The target is a nuclear transport factor 2 family protein from Mycobacteriales, or possibly one domain of it. The binder, a nanobody, meets it at a site formed by helices, neighboring loops and a little of a strand. All structures and binding effects described here are computed, and none has been measured.

Target sequence: MTTYTSPADAATFAADVEAITNESRVDDLLALFAADAVAEWIMDGAYDKHEGIDAIRAASIELVSVCSELGLHVRKTVQCADAENVVLTWTGGFGGAQNQFGTEIWTLRDGLVVRQQMYSYLDVRHSDSPLASVRLLGVAPKVIASLVKYRWRNGTLRK

Starting nanobody, numbered sequentially along the chain rather than by an antibody scheme: EVQLVESGGGLVQAGGSLRLSCAASGSTLSSSIVRWYRQAPGKQRELVASITSSGRINYVDSVKGRFTISRDNAENTLYLQMNSLKPEDTAVYYCWDLGGSEDGRSYWGQGTQVTVSS

In silico complex, binder last:
Amino acid sequence: MTTYTSPADAATFAADVEAITNESRVDDLLALFAADAVAEWIMDGAYDKHEGIDAIRAASIELVSVCSELGLHVRKTVQCADAENVVLTWTGGFGGAQNQFGTEIWTLRDGLVVRQQMYSYLDVRHSDSPLASVRLLGVAPKVIASLVKYRWRNGTLRK
Amino acid sequence: EVQLVESGGGLVQAGGSLRLSCAASGSTLSSSIVRWYRQAPGKQRELVASITSSGRINYVDSVKGRFTISRDNAENTLYLQMNSLKPEDTAVYYCWDLGGSEDGRSYWGQGTQVTVSS
């Protein structure tokens, strides 16, 4: 397996992970991980931590099966990398939709992933969308209340 | 039911060679990700070499060019050919098998001691 230790290696890694994702190649995904790896996933605020390859396998099989059934397609882009880390962002969605966004941080040791952090949003909408506003109110009503207070005080809600 | 039995360890002079074997029963190595790990006294267990079901191979930098991982699918056996051995290669060497998806777990062998004297 190629060692991912330079900007060219990061681009190859991103392309490999994109292809693995889009083609539902769960065995190739698992081959990336060290036996003692940790995967941490936040999917629309739902946090999961998977310690060790056995837990990562169970979680990955489930995730890949769901994404395959729903027709996930993504494009992944390198944001930054160094000798041990690759940071990706991705966009895409189910069934040809383009409403999903994520960030992934991959930490490598000895050519294998020892830590993977994935932060995903399954239905990103423009901030002025009524649905986005209702969703944020349901999740963080204090934030909405504070925003309204300060927009009123600062005159941005005037007029 | 999966068992991994390592063999081929022993005492060898620096510059010498050893061939480790890992015989698997209860699993099919050709359809899995299989690896060699080692653990030196007072150190954490570390990757040595890995081979995937598709045949993709990876080595840790300290053993590249000296060690060769291979798999005999007919014998369901994993090998590690270790050449140009150094005292720092002294460790217990472990076979590891990810296993099939139906098992839901990976498997370790019991390990074989390799000792390289100067």

The site includes the target's helical Asp27, Leu30, Ala31, Ile53, Asp54 and Arg57, its loop residues Phe33 and Ala35, and Leu112 on a strand. Each candidate carries one nanobody substitution and is compared with the template, the best design so far.

## Position 52

What does Thr52Ile do in CDR2?

Predicted binding is essentially unchanged, so the template stays. Threonine only grazes the target's Ala31, whereas isoleucine packs against it, and the binder's Asn58 gains a hydrogen bond to the target's Thr3. These additions bring no clear benefit.

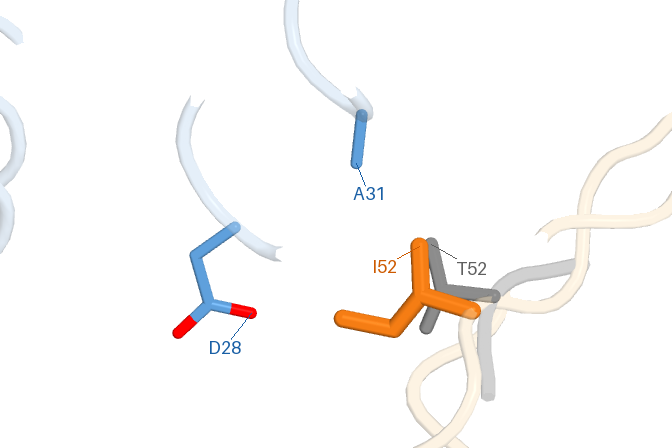
Thr52Ile near the target's Asp28 and Ala31, with the old side chain in gray, the new one in orange and target residues in blue. Here and below, any dashes link polar atoms that lie close in one sampled model; the text goes by what most predictions agree on, which may be fewer bonds.

## Position 58

How does Asn58Asp, also in CDR2, affect binding?

The model sees little difference, and the substitution is set aside. Aspartate is shaped much like asparagine and rests on the target's Met1 as before. A salt bridge appears between the binder's Arg56 and the target's Asp28, but the candidate is no better for it.

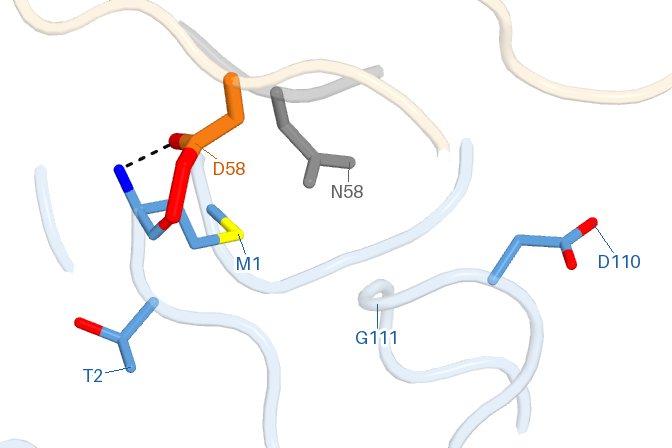
Asn58Asp with the target's Met1, Thr2, Asp110 and Gly111.

## Position 106

What follows from Ser106Ile in CDR3?

It is predicted to weaken binding greatly and is dropped. Serine hydrogen-bonds to the target's Asp54 through both backbone and side chain, while the variant cannot be placed with confidence. Isoleucine probably fails because it replaces a hydroxyl with hydrophobic bulk beside a carboxylate.

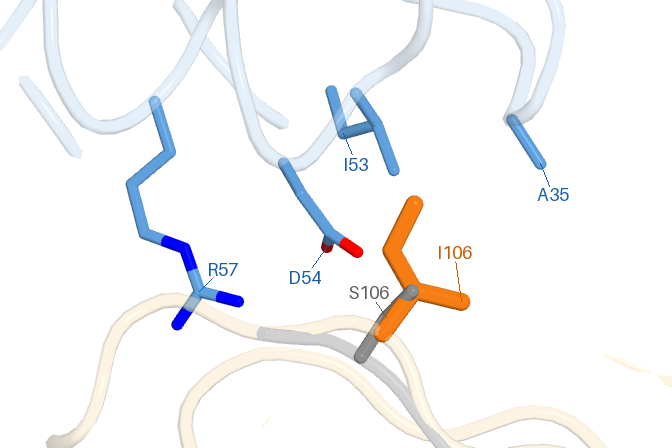
Ser106Ile laid onto the template's pose, with the target's Ala35, Ile53, Asp54 and Arg57.

## Position 96

How does Trp96Phe fare at the base of CDR3?

Predicted binding is stronger, and this candidate becomes the template. Both rings pack against the target's Ala35, but contacts shift elsewhere. The binder's Ser101 and Gly104 gain backbone hydrogen bonds to the target's Asp27 and Arg57, respectively, and its Arg56 forms a salt bridge with Asp28. The binder's Leu98 stops packing against Leu30 and Arg57. The smaller ring may let CDR3 settle differently.

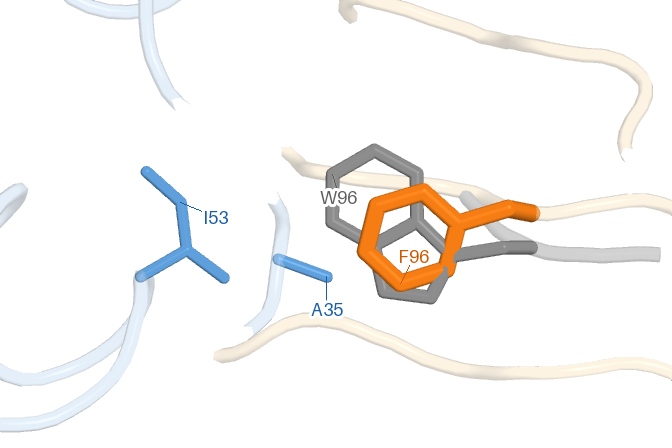
Trp96Phe beside the target's Ala35 and Ile53.

## Position 59

What is the effect of Tyr59Trp in CDR2?

Predicted binding stays about level, so tyrosine remains. It has no consistent contact with the target, and tryptophan merely brushes the target's Thr3. This position seems too peripheral for ring size to matter.

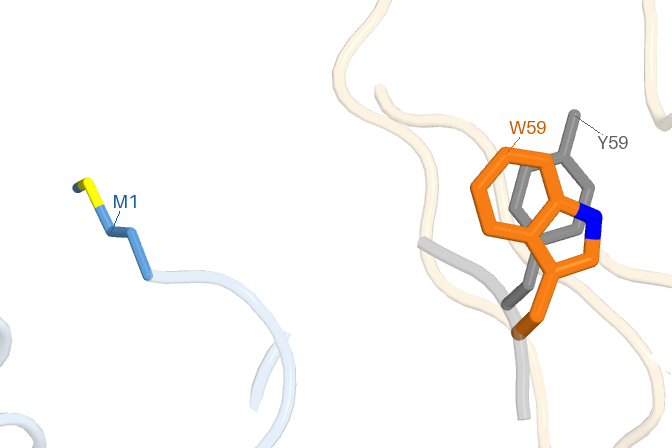
Tyr59Trp and the target's Met1.

## Position 105

What happens with Arg105Gln in CDR3?

By the model, the candidate is about as likely to bind as the template, which is retained. The arginine makes only glancing contact with the target's Asp54 and Arg57. Glutamine hydrogen-bonds to Arg57 through its backbone. The positive charge at this position appears dispensable.

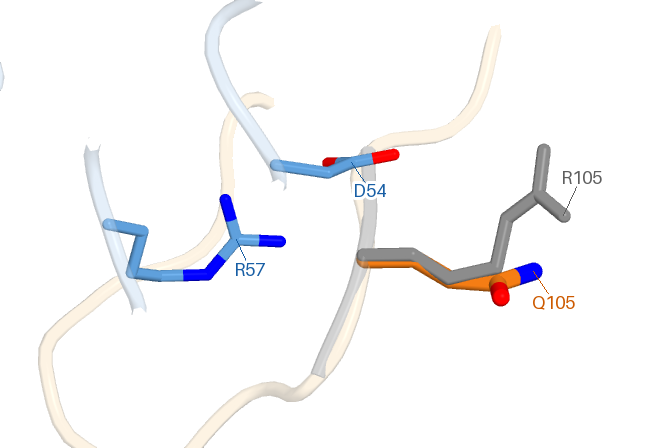
Arg105Gln with the target's Asp54 and Arg57.

## Position 96 again

Where does Phe96Ile lead?

Predicted binding is much weaker, and phenylalanine stays. Its ring lies against the target's Ala35, but isoleucine yields no reliable pose. Since tryptophan also supports a complex, the position seems to need a flat aromatic side chain, which a shorter, branched one cannot mimic.

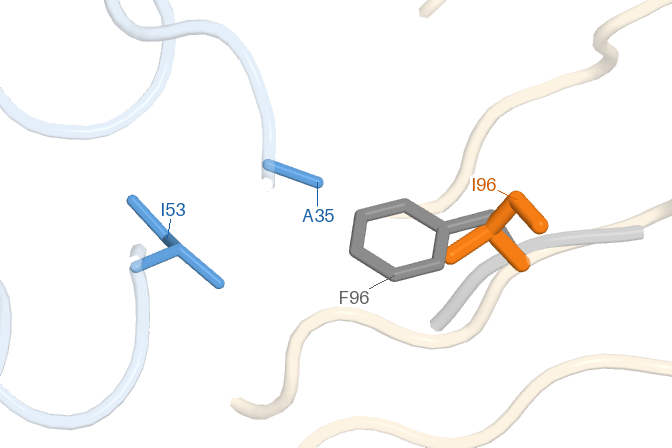
Phe96Ile beside the target's Ala35 and Ile53.

## Position 100

How does the model judge Gly100Trp in CDR3?

This candidate is far less likely to bind and is discarded. Glycine lightly touches the target's Asp27, Leu30, Arg57 and Ile61, while the tryptophan variant has no dependable placement. A large ring may crowd this spot between the helices.

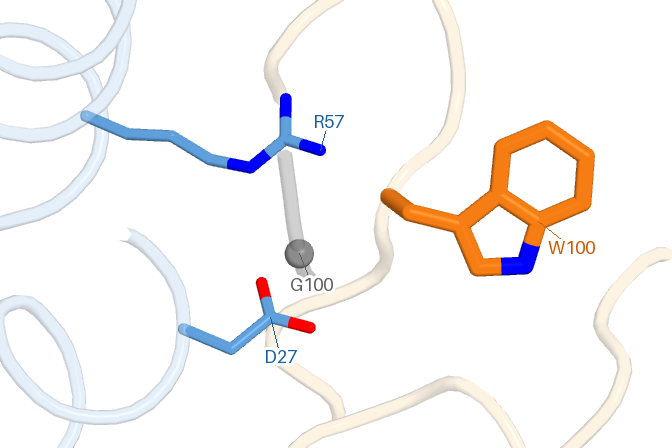
Gly100Trp with the target's Asp27 and Arg57.

## Position 35

What does Arg35Val do in CDR1?

It is predicted to weaken binding sharply, so arginine is kept. Arginine hydrogen-bonds to the backbone of the target's Ala31 and Phe33 and packs against Leu112. The model finds no convincing complex with valine, which presumably lacks both the reach and the hydrogen-bond donors for that role.

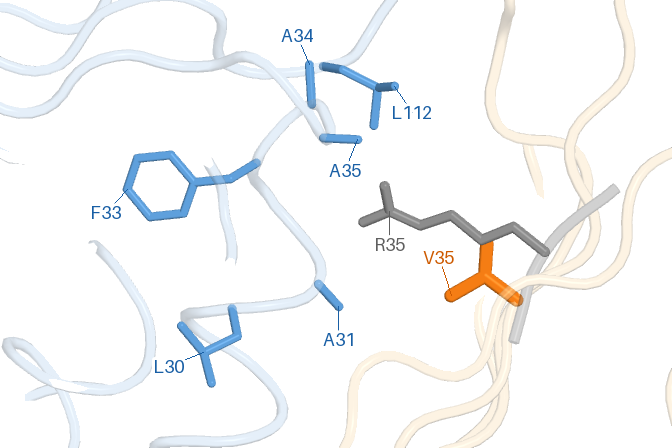
Arg35Val with the target's Leu30, Ala31, Phe33, Ala34, Ala35 and Leu112.

## Position 98

What comes of Leu98Pro in CDR3?

Predicted binding becomes far weaker, and the template stands. Leucine packs against the target's Ile53, and its backbone hydrogen-bonds to Arg57. The proline variant's pose is uncertain, but proline is shorter and constrains the backbone, so it could disturb both contacts.

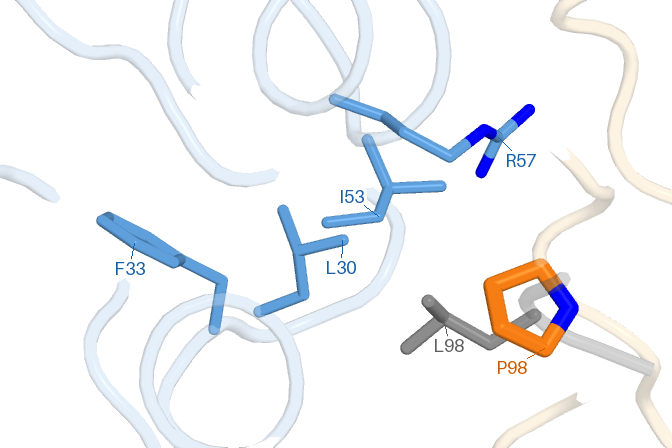
Leu98Pro laid onto the template's pose, with the target's Leu30, Phe33, Ile53 and Arg57.

## Position 58 again

How does Asn58Phe in CDR2 compare?

There is no clear change in predicted binding, and asparagine remains. In this template it only skims the target's Met1, whereas phenylalanine packs against Gly111. With amide, acidic and aromatic side chains all faring alike, the position appears permissive.

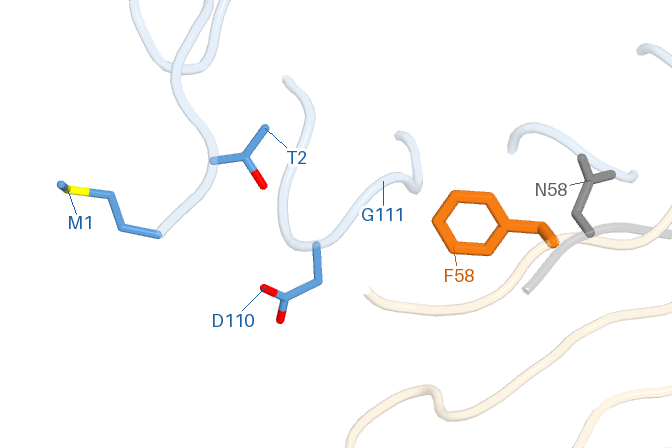
Asn58Phe with the target's Met1, Thr2, Asp110 and Gly111.

## Position 53

What is the result of Ser53Pro in CDR2?

The model rates binding about the same, so serine stays. Its hydrogen bond to the target's Asp27 gives way to simple packing by proline, and the salt bridge from the binder's Arg56 to Asp28 disappears. Neither polar contact seems essential.

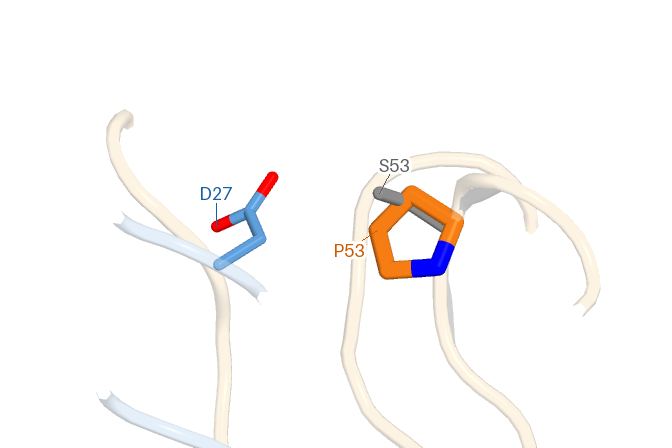
Ser53Pro next to the target's Asp27.

## Position 100 again

How does Gly100Asn fare in CDR3?

The substitution is predicted to strengthen binding and joins Phe96 in the template. Glycine's faint contacts are replaced by a backbone hydrogen bond to the target's Arg57. The binder's Gly104 loses its own bond to Arg57, and its Arg56 loses the salt bridge to Asp28. This trade does not fully explain the gain, though a compact polar residue may steady the loop where tryptophan would crowd it.

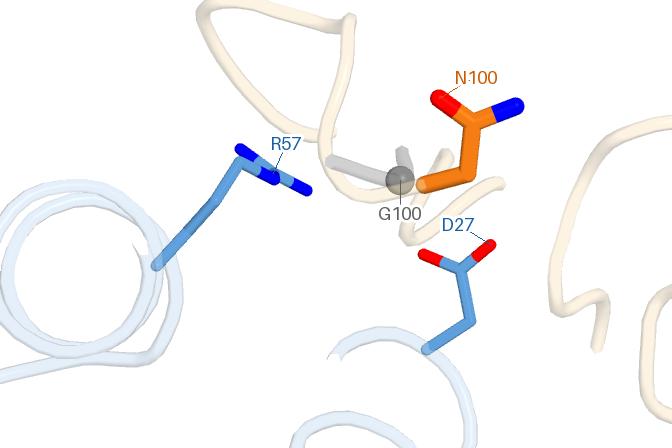
Gly100Asn with the target's Asp27 and Arg57.

## Position 104

What does Gly104Arg bring to CDR3?

By the model, this candidate is more likely to bind, and it becomes the template. Glycine makes only slight contact with the target's Asp54 and Arg57. Now the backbones of the binder's Arg104 and Asp103 both hydrogen-bond to Arg57. No salt bridge appears, so the benefit may come from loop shape rather than added charge.

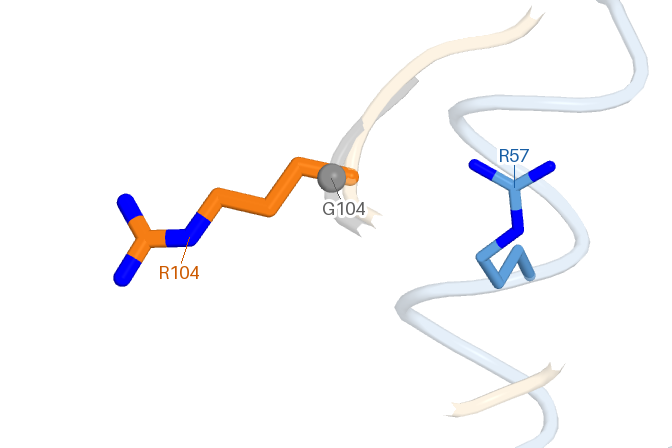
Gly104Arg beside the target's Arg57.

## Another look at position 100

What happens with Asn100Ile?

Predicted binding is much weaker, so asparagine is retained. Its backbone hydrogen-bonds to the target's Arg57, whereas the isoleucine variant gives no trustworthy pose. Glycine and asparagine readily adopt backbone turns that isoleucine and tryptophan disfavor. That difference, or a poor fit for hydrophobic bulk, could explain the pattern here.

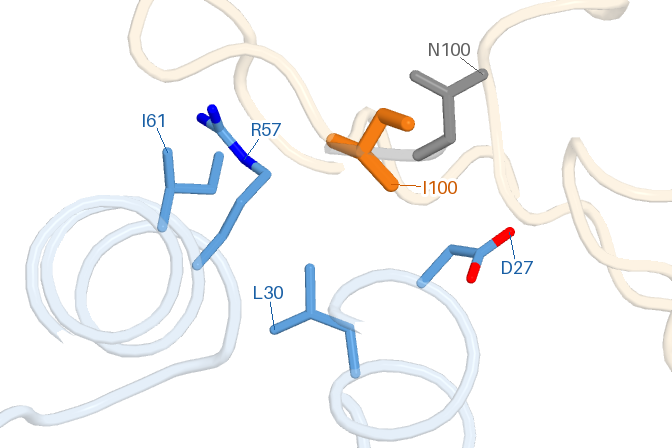
Asn100Ile with the target's Asp27, Leu30, Arg57 and Ile61.

## The resulting design

The best design carries Trp96Phe/Gly100Asn/Gly104Arg. Its predicted binding is far stronger than that of the starting nanobody, and its interface is modelled with confidence.

Final sequence: EVQLVESGGGLVQAGGSLRLSCAASGSTLSSSIVRWYRQAPGKQRELVASITSSGRINYVDSVKGRFTISRDNAENTLYLQMNSLKPEDTAVYYCFDLGNSEDRRSYWGQGTQVTVSS

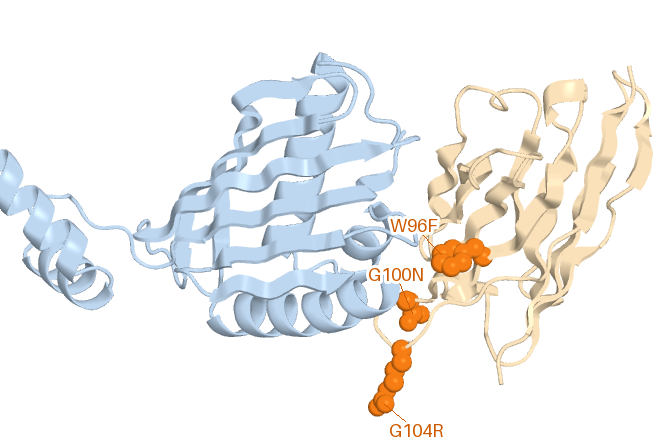
The final complex, with the target in pale blue, the binder in pale orange and side chains that differ from the start as orange spheres.

## What this target wants

The predictions favor a CDR3 that offers its backbone to the target's Arg57, here through binder positions 98, 100, 103 and 104. Asparagine at 100 and arginine at 104 are preferred to glycine. Small hydroxyl side chains suit the nearby acids, with the binder's Ser106 bonding to the target's Asp54 and its Ser101 to Asp27.

They also favor an aromatic residue at binder position 96 against the target's Ala35, with phenylalanine ahead of tryptophan, and leucine at 98 against Ile53. The binder's Arg35 supplies a long hydrogen-bond donor to the target's backbone at Ala31 and Phe33. Further packing comes from the binder's Ile33, Leu47 and Trp108, which remain untested.

The model argues against valine at binder position 35, isoleucine at 96 or 106, proline at 98, and tryptophan or isoleucine at 100. The substitutions tried in CDR2 and at position 105 make little predicted difference, even when they add a contact.